# Designing an antibody Fv against acylphosphatase

This site on a gammaproteobacterial acylphosphatase poses a mixed chemical problem. Its exposed strands interleave small nonpolar side chains with acidic and basic ones, beside a helix rich in polar groups. A binder has to cover the greasy patches without leaving nearby charges buried and unpaired. All structures and changes in binding described here came from prediction, and none was measured.

Target: MTSLCLKGRVRGKVQGVGFRQSTVTRARRLDLAGWVRNCEDGSVEVLIAGDPSAIAAMQQWLRSGPAGARVDELDLAPCEDQPGKGFVRR

Starting design: VH: EVQLQQSGAELVKPGSSVKISCKTSGDTFTTRPFNWVKQSHGKSLEWIGNITTGYDEIRYNQKFKGKATLTVDKSSSTAYIQLNSLTSEDSAVYYCARYSTTILGIITFNFAYWGQGTTLTVSS VL: DIVMTQSPASLSASVGDTVTITCRASEFIYLYFTWYQQKQGGSPQLLVYAADNLADAVPSRFSGSGSGTQFSLKINRLQPEDFGTYYCQHSLFTPEAFGGGTKLEIK

Predicted starting complex, target first:
Amino acid sequence: MTSLCLKGRVRGKVQGVGFRQSTVTRARRLDLAGWVRNCEDGSVEVLIAGDPSAIAAMQQWLRSGPAGARVDELDLAPCEDQPGKGFVRR
Amino acid sequence: EVQLQQSGAELVKPGSSVKISCKTSGDTFTTRPFNWVKQSHGKSLEWIGNITTGYDEIRYNQKFKGKATLTVDKSSSTAYIQLNSLTSEDSAVYYCARYSTTILGIITFNFAYWGQGTTLTVSS
Amino acid sequence: DIVMTQSPASLSASVGDTVTITCRASEFIYLYFTWYQQKQGGSPQLLVYAADNLADAVPSRFSGSGSGTQFSLKINRLQPEDFGTYYCQHSLFTPEAFGGGTKLEIK
Repeated sequence: MTSLCLKGRVRGKVQGVGFRQSTVTRARRLDLAGWVRNCEDGSVEVLIAGDPSAIAAMQQWLRSGPAGARVDELDLAPCEDQPGKGFVRR
Repeated sequence: EVQLQQSGAELVKPGSSVKISCKTSGDTFTTRPFNWVKQSHGKSLEWIGNITTGYDEIRYNQKFKGKATLTVDKSSSTAYIQLNSLTSEDSAVYYCARYSTTILGIITFNFAYWGQGTTLTVSS
Repeated sequence: DIVMTQSPASLSASVGDTVTITCRASEFIYLYFTWYQQKQGGSPQLLVYAADNLADAVPSRFSGSGSGTQFSLKINRLQPEDFGTYYCQHSLFTPEAFGGGTKLEIK
């Protein structure tokens, strides 16, 4: 049972474009646990945990985001957080 | 451009402590950890641990728990490793290293930026 | 802990040769795999990341390959500046680990 956890920020034109909901939809399809939230500085913070192959796929998606978004930076680091099951919007 | 500048070489006696600094410039990202790596006798590299500035998380290789203490000063963009109870086995070159976020695609936590290294010599 | 087994430990070759260095992980590490080059007197330098992506300014005569547990670095048309030590690394889980290194000597 291999599980990888990453946490960090997505920066660019990423708020007000459906980013959080699209992240939830994609993460659930990939069977990832974690959460996504908007930050006061205009960034989106995300925690993704699960199978390393699914994490890789999720990272690739986060580089683009939904239609209408412009992702300028994806800045993730390994984390030791242990989220509950499921993926939620905060 | 990201640069990592380490403090200078140290010659110390067994049983003492030393603190090595790593100052970064050109890098403002808060989630990228400072990693520390030991290289003994021109031998292989050993990962000591990292400290993630944006989340105040510290990770240690279990081999170095109790030997090394990692700290960071965010205002000066400087990371530190303190090595305690020094013995001759601690003699090595110590590097700091950081990830790059300019990698397209998948972040795999490669060390794109390395300090110049700090030589520590512990002799009686 | 994931162990990286690198071979050969040392290698002598002539300018113009093609050489291959290998590295094996004790567990599946996907693409969390990196090659570094360390020239005498210097710090390690990023060479290949995510198994097969060349770092900036790395000549195209270098190539990385592999996935999962087995990885290779190939250097075509070996040049004098390629002399040094090469290290592999996994970065999937802590503790991250390096291979034992391959010292490449030019005849």

Binder residues carry H: (heavy chain) or L: (light chain) and are numbered sequentially along each chain, not by an antibody scheme. Residues without a prefix are the target's.

## L:F93K

The first candidate, L:F93K, scored far below the starting design. The CDR-L3 phenylalanine had rested against T2, S3 and L4 at the target's N-terminus, and with lysine the complex could not be placed reliably. This uncharged patch probably suited a ring better than a flexible cation.

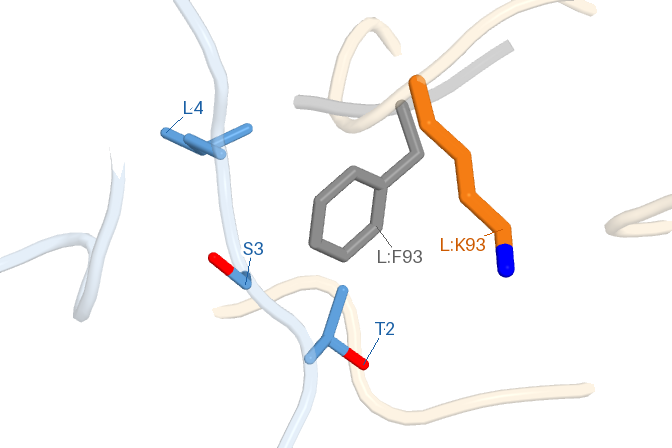
L:F93K beside T2, S3 and L4, with the old side chain gray, the new one orange and target residues blue. Only one of the repeated predictions is pictured each time, with dashes for its possible hydrogen bonds; the discussion ignores those that don't recur across predictions.

## H:Y99F and H:I107L

Together, H:Y99F and H:I107L scored far below the start. In CDR-H3, H:Y99 had lain against P78, while H:I107 had touched L74 and L76 and hydrogen-bonded to Q59 through its backbone. Removing a hydroxyl and moving a branch point were conservative changes, yet no dependable binding mode emerged, and their effects could not be separated.

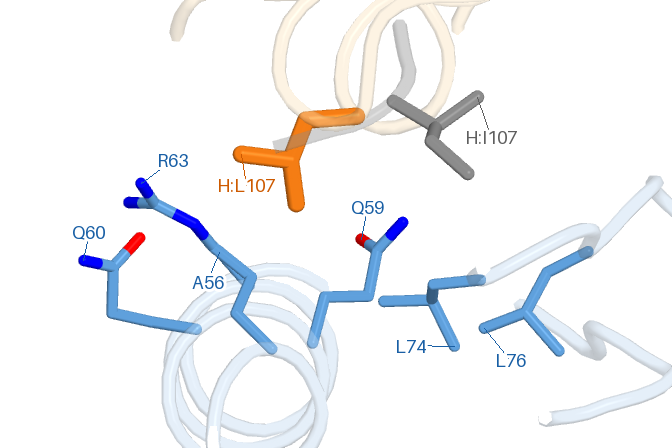
H:I107L with A56, Q59, Q60, R63, L74 and L76.

## H:Y99F and L:T94F

Pairing H:Y99F with L:T94F gave a candidate that scored below the start. It removed the hydroxyl from the ring beside P78 and added a ring in CDR-L3, where threonine had made no lasting contact. The modelled arrangement was too uncertain to show which change mattered.

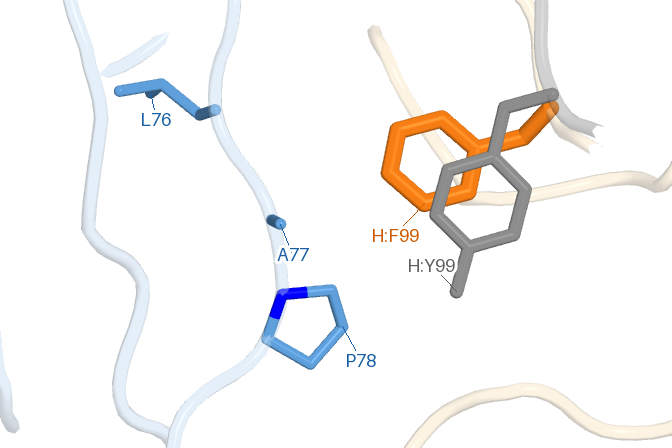
H:Y99F with L76, A77 and P78.

## H:T31D and H:R32Y

The CDR-H1 mutations H:T31D and H:R32Y scored far below the start. H:T31 had hydrogen-bonded to D75, which H:R32 only grazed, and the mutant found no convincing fit. Adding an acid and removing a base beside a target carboxylate plausibly created repulsion.

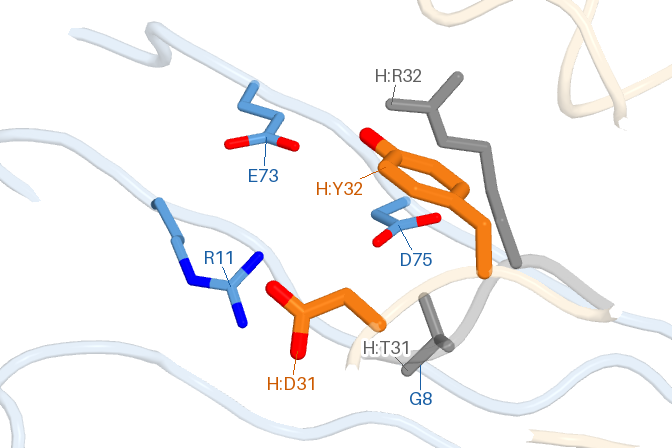
H:T31D and H:R32Y laid onto the earlier design's pose, with G8, R11, E73 and D75.

## H:G105I and H:F109L

With H:G105I and H:F109L, the candidate scored below the start. The backbone of H:G105 had hydrogen-bonded to R63, and H:F109 had covered L6, A77 and P78. Isoleucine could have restricted a CDR-H3 bend that glycine allowed, but the resulting placement was unreliable and neither mutation was tested alone.

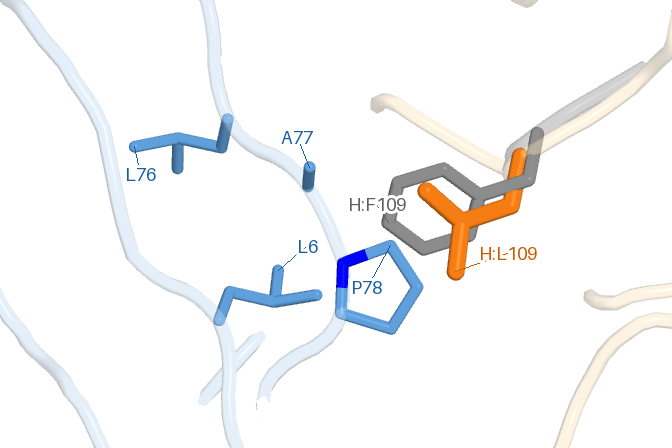
H:F109L with L6, L76, A77 and P78.

## H:T52W and L:T94F

H:T52W combined with L:T94F scored above the start, and both were carried forward. Neither threonine had held a steady contact. Now H:W52 in CDR-H2 lay against K7 and A77, and L:F94 against P78 and E80. Broad rings can cover the aliphatic stems of charged residues as well as alanine and proline, which may explain the gain, although the credit belonged to the pair.

Elsewhere, H:R32 formed a salt bridge with D75 and H:Y99 reached A77. H:F29 let go of E73, H:G105 of R63 and H:I106 of A56.

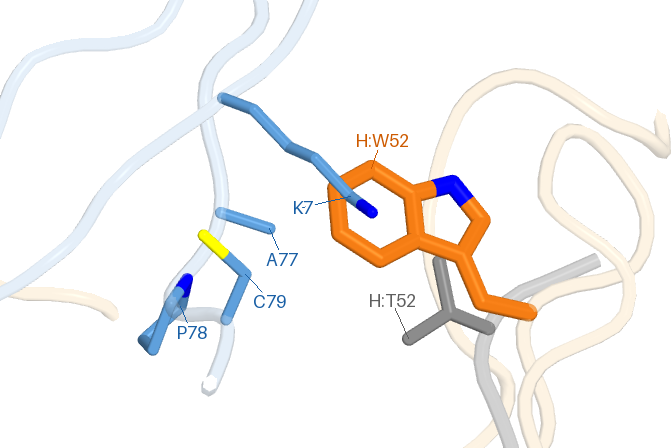
H:T52W with K7, A77, P78 and C79.

## H:Y99K

H:Y99K scored far below the best design so far. Tyrosine had covered A77 and P78, whereas lysine left the complex without a well-defined orientation. The likely cost was losing a flat surface and bringing a charge to residues that could not pair with it.

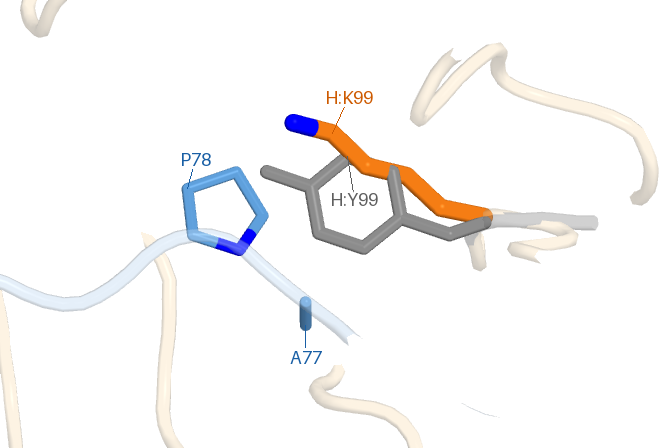
H:Y99K laid onto the earlier design's pose, with A77 and P78.

## H:F109S

The next candidate, H:F109S, scored above the best design so far and replaced it. Phenylalanine had contacted L6, L76, A77 and P78, while serine kept only P78. The contacts alone did not explain this gain. Possibly the ring had crowded the interface or strained CDR-H3.

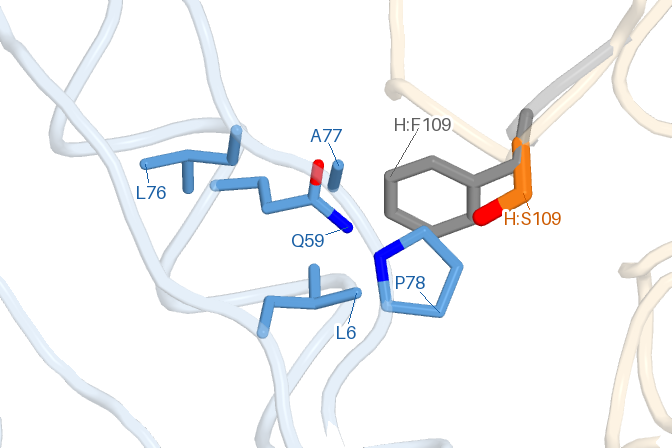
H:F109S with L6, Q59, L76, A77 and P78.

## H:I107L

On its own, H:I107L scored far below the best design so far. The backbone hydrogen bond to Q59 survived, but the side chain no longer touched L74. Isoleucine branches closer to the backbone than leucine does, and that shape may have seated the loop better.

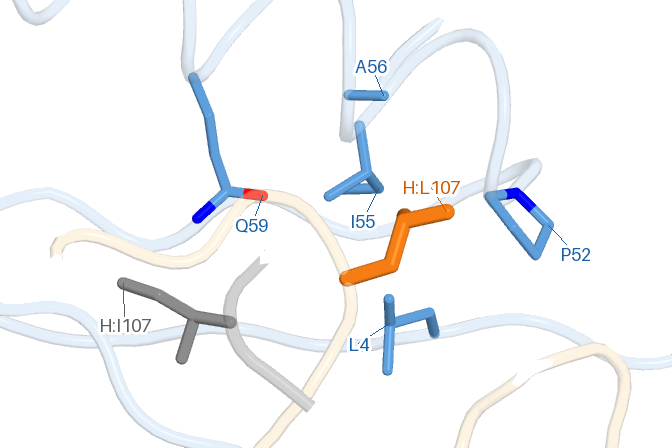
H:I107L, with the old binder laid onto the new pose, near L4, P52, I55, A56 and Q59.

## H:R59K

Although it conserved the charge, H:R59K scored far below the best design so far. The CDR-H2 arginine had leaned on E80 and formed a salt bridge with it. With lysine the binder shifted on the target, leaving the side chain just brushing Q60. Arginine's reach and broad guanidinium group seemed to help fix the orientation.

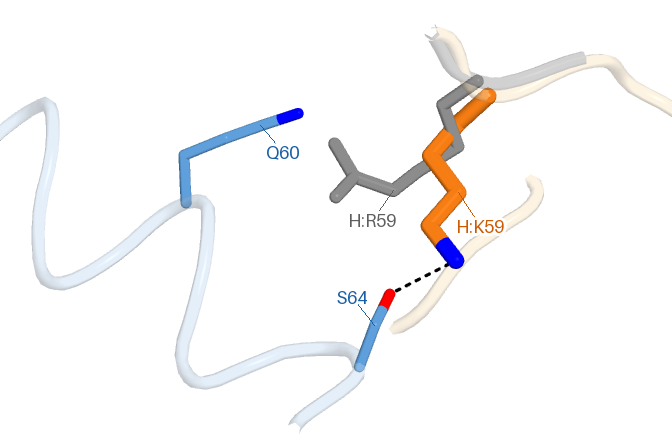
H:R59K, with the old binder laid onto the new pose, near Q60 and S64.

## H:G54Y

H:G54Y scored above the best design so far and was kept. Where glycine in CDR-H2 had made no consistent contact, tyrosine lay along R9 and hydrogen-bonded to R9 and R37. A ring with a polar tip suits arginines, offering both a flat face and an acceptor. New contacts from H:T31 to R11, H:T101 to D75 and H:I103 to D72 may also have helped.

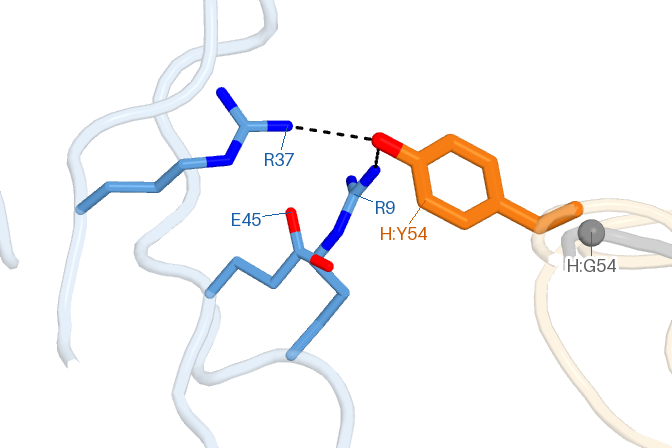
H:G54Y with R9, R37 and E45.

## H:I107L and H:S109F

A candidate carrying H:I107L and H:S109F scored below the best design so far. This time leucine kept the Q59 backbone bond and touched both Q59 and L74, while phenylalanine extended from P78 to L6 and A77. L:Y32 gained a hydrogen bond to Q59 and L:F93 reached L4.

However, the hydrogen bonds from H:T31 to R11 and H:Y54 to R37 disappeared, as did the packing of H:T101 on E73. Extra local packing may have come at the expense of the fit along the charged strands.

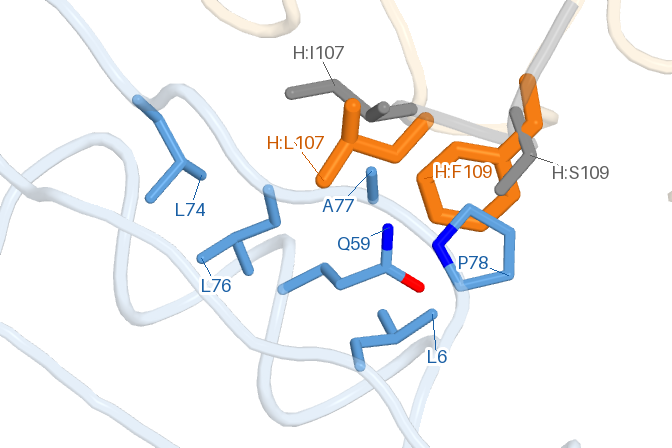
H:I107L and H:S109F with L6, Q59, L74, L76, A77 and P78.

## H:Y99F

Tested alone, H:Y99F scored below the best design so far. Both rings covered A77 and P78, so the target contacts offered no explanation. The hydroxyl may have supported the binder's own loop structure. Every candidate that replaced this tyrosine had scored below its parent.

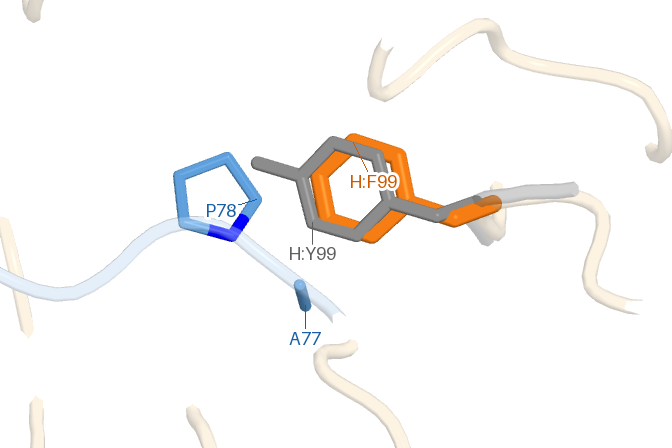
H:Y99F with A77 and P78.

## H:S109F

The single reversion H:S109F scored below the best design so far. Phenylalanine again added L6 and A77 to the P78 contact, but L:F94 lost touch with C79. This agreed with the earlier gain from serine and suggested that bulk here disturbed the neighboring fit.

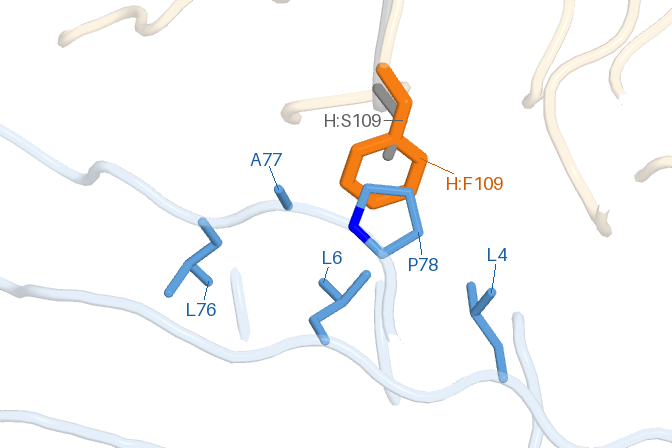
H:S109F with L4, L6, L76, A77 and P78.

## H:E57Y and H:I103Q

H:E57Y with H:I103Q scored far below the best design so far. In CDR-H2, H:E57 had formed a salt bridge with K7 while sitting close to the like-charged D81. Tyrosine hydrogen-bonded to both and rested on D81, relieving that repulsion but giving up the ion pair.

In CDR-H3, glutamine kept neither the D72 packing nor the backbone bond to R63 that H:I103 had made. H:T102 gained L74, but the H:T31 bond to R11 and the H:Y54 bond to R37 were lost. Either mutation could have driven the drop.

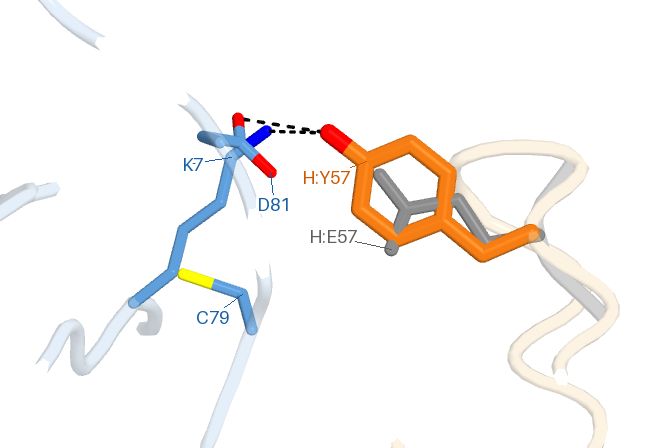
H:E57Y with K7, C79 and D81.

## The final design

The best design overall carried H:T52W, H:G54Y, H:F109S and L:T94F. It scored far above the start, and its interface was predicted with confidence.

Final design: VH: EVQLQQSGAELVKPGSSVKISCKTSGDTFTTRPFNWVKQSHGKSLEWIGNIWTYYDEIRYNQKFKGKATLTVDKSSSTAYIQLNSLTSEDSAVYYCARYSTTILGIITSNFAYWGQGTTLTVSS VL: DIVMTQSPASLSASVGDTVTITCRASEFIYLYFTWYQQKQGGSPQLLVYAADNLADAVPSRFSGSGSGTQFSLKINRLQPEDFGTYYCQHSLFFPEAFGGGTKLEIK

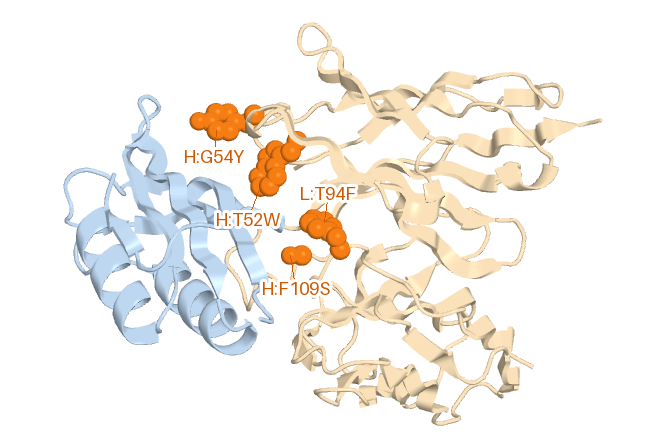
The final complex, with the target pale blue, the binder pale orange and side chains that differ from the start as orange spheres.

## What this target wants

The predictions favored aromatic cover around A77 and P78, supplied by tyrosine at H:99 and by the jointly introduced H:W52 and L:F94, with a small serine at H:109. They also favored tyrosine at H:54 against R9 and R37, isoleucine at H:107 against L74, and phenylalanine over lysine at L:93 by the N-terminus.

Around this core, the modelled interface paired charges: H:R59 with E80, H:R32 with D75 and H:E57 with K7. H:Y55 hydrogen-bonded to E45, the backbones of H:I103 and H:I107 held R63 and Q59, and L:Y30 and L:L92 covered P52.

The predictions argued against lysine on the uncharged patches, phenylalanine at H:109 and, less directly, added negative charge near D75. Even conservative swaps at H:59, H:99 and H:107 weakened predicted binding, and additional contacts did not always make a better design.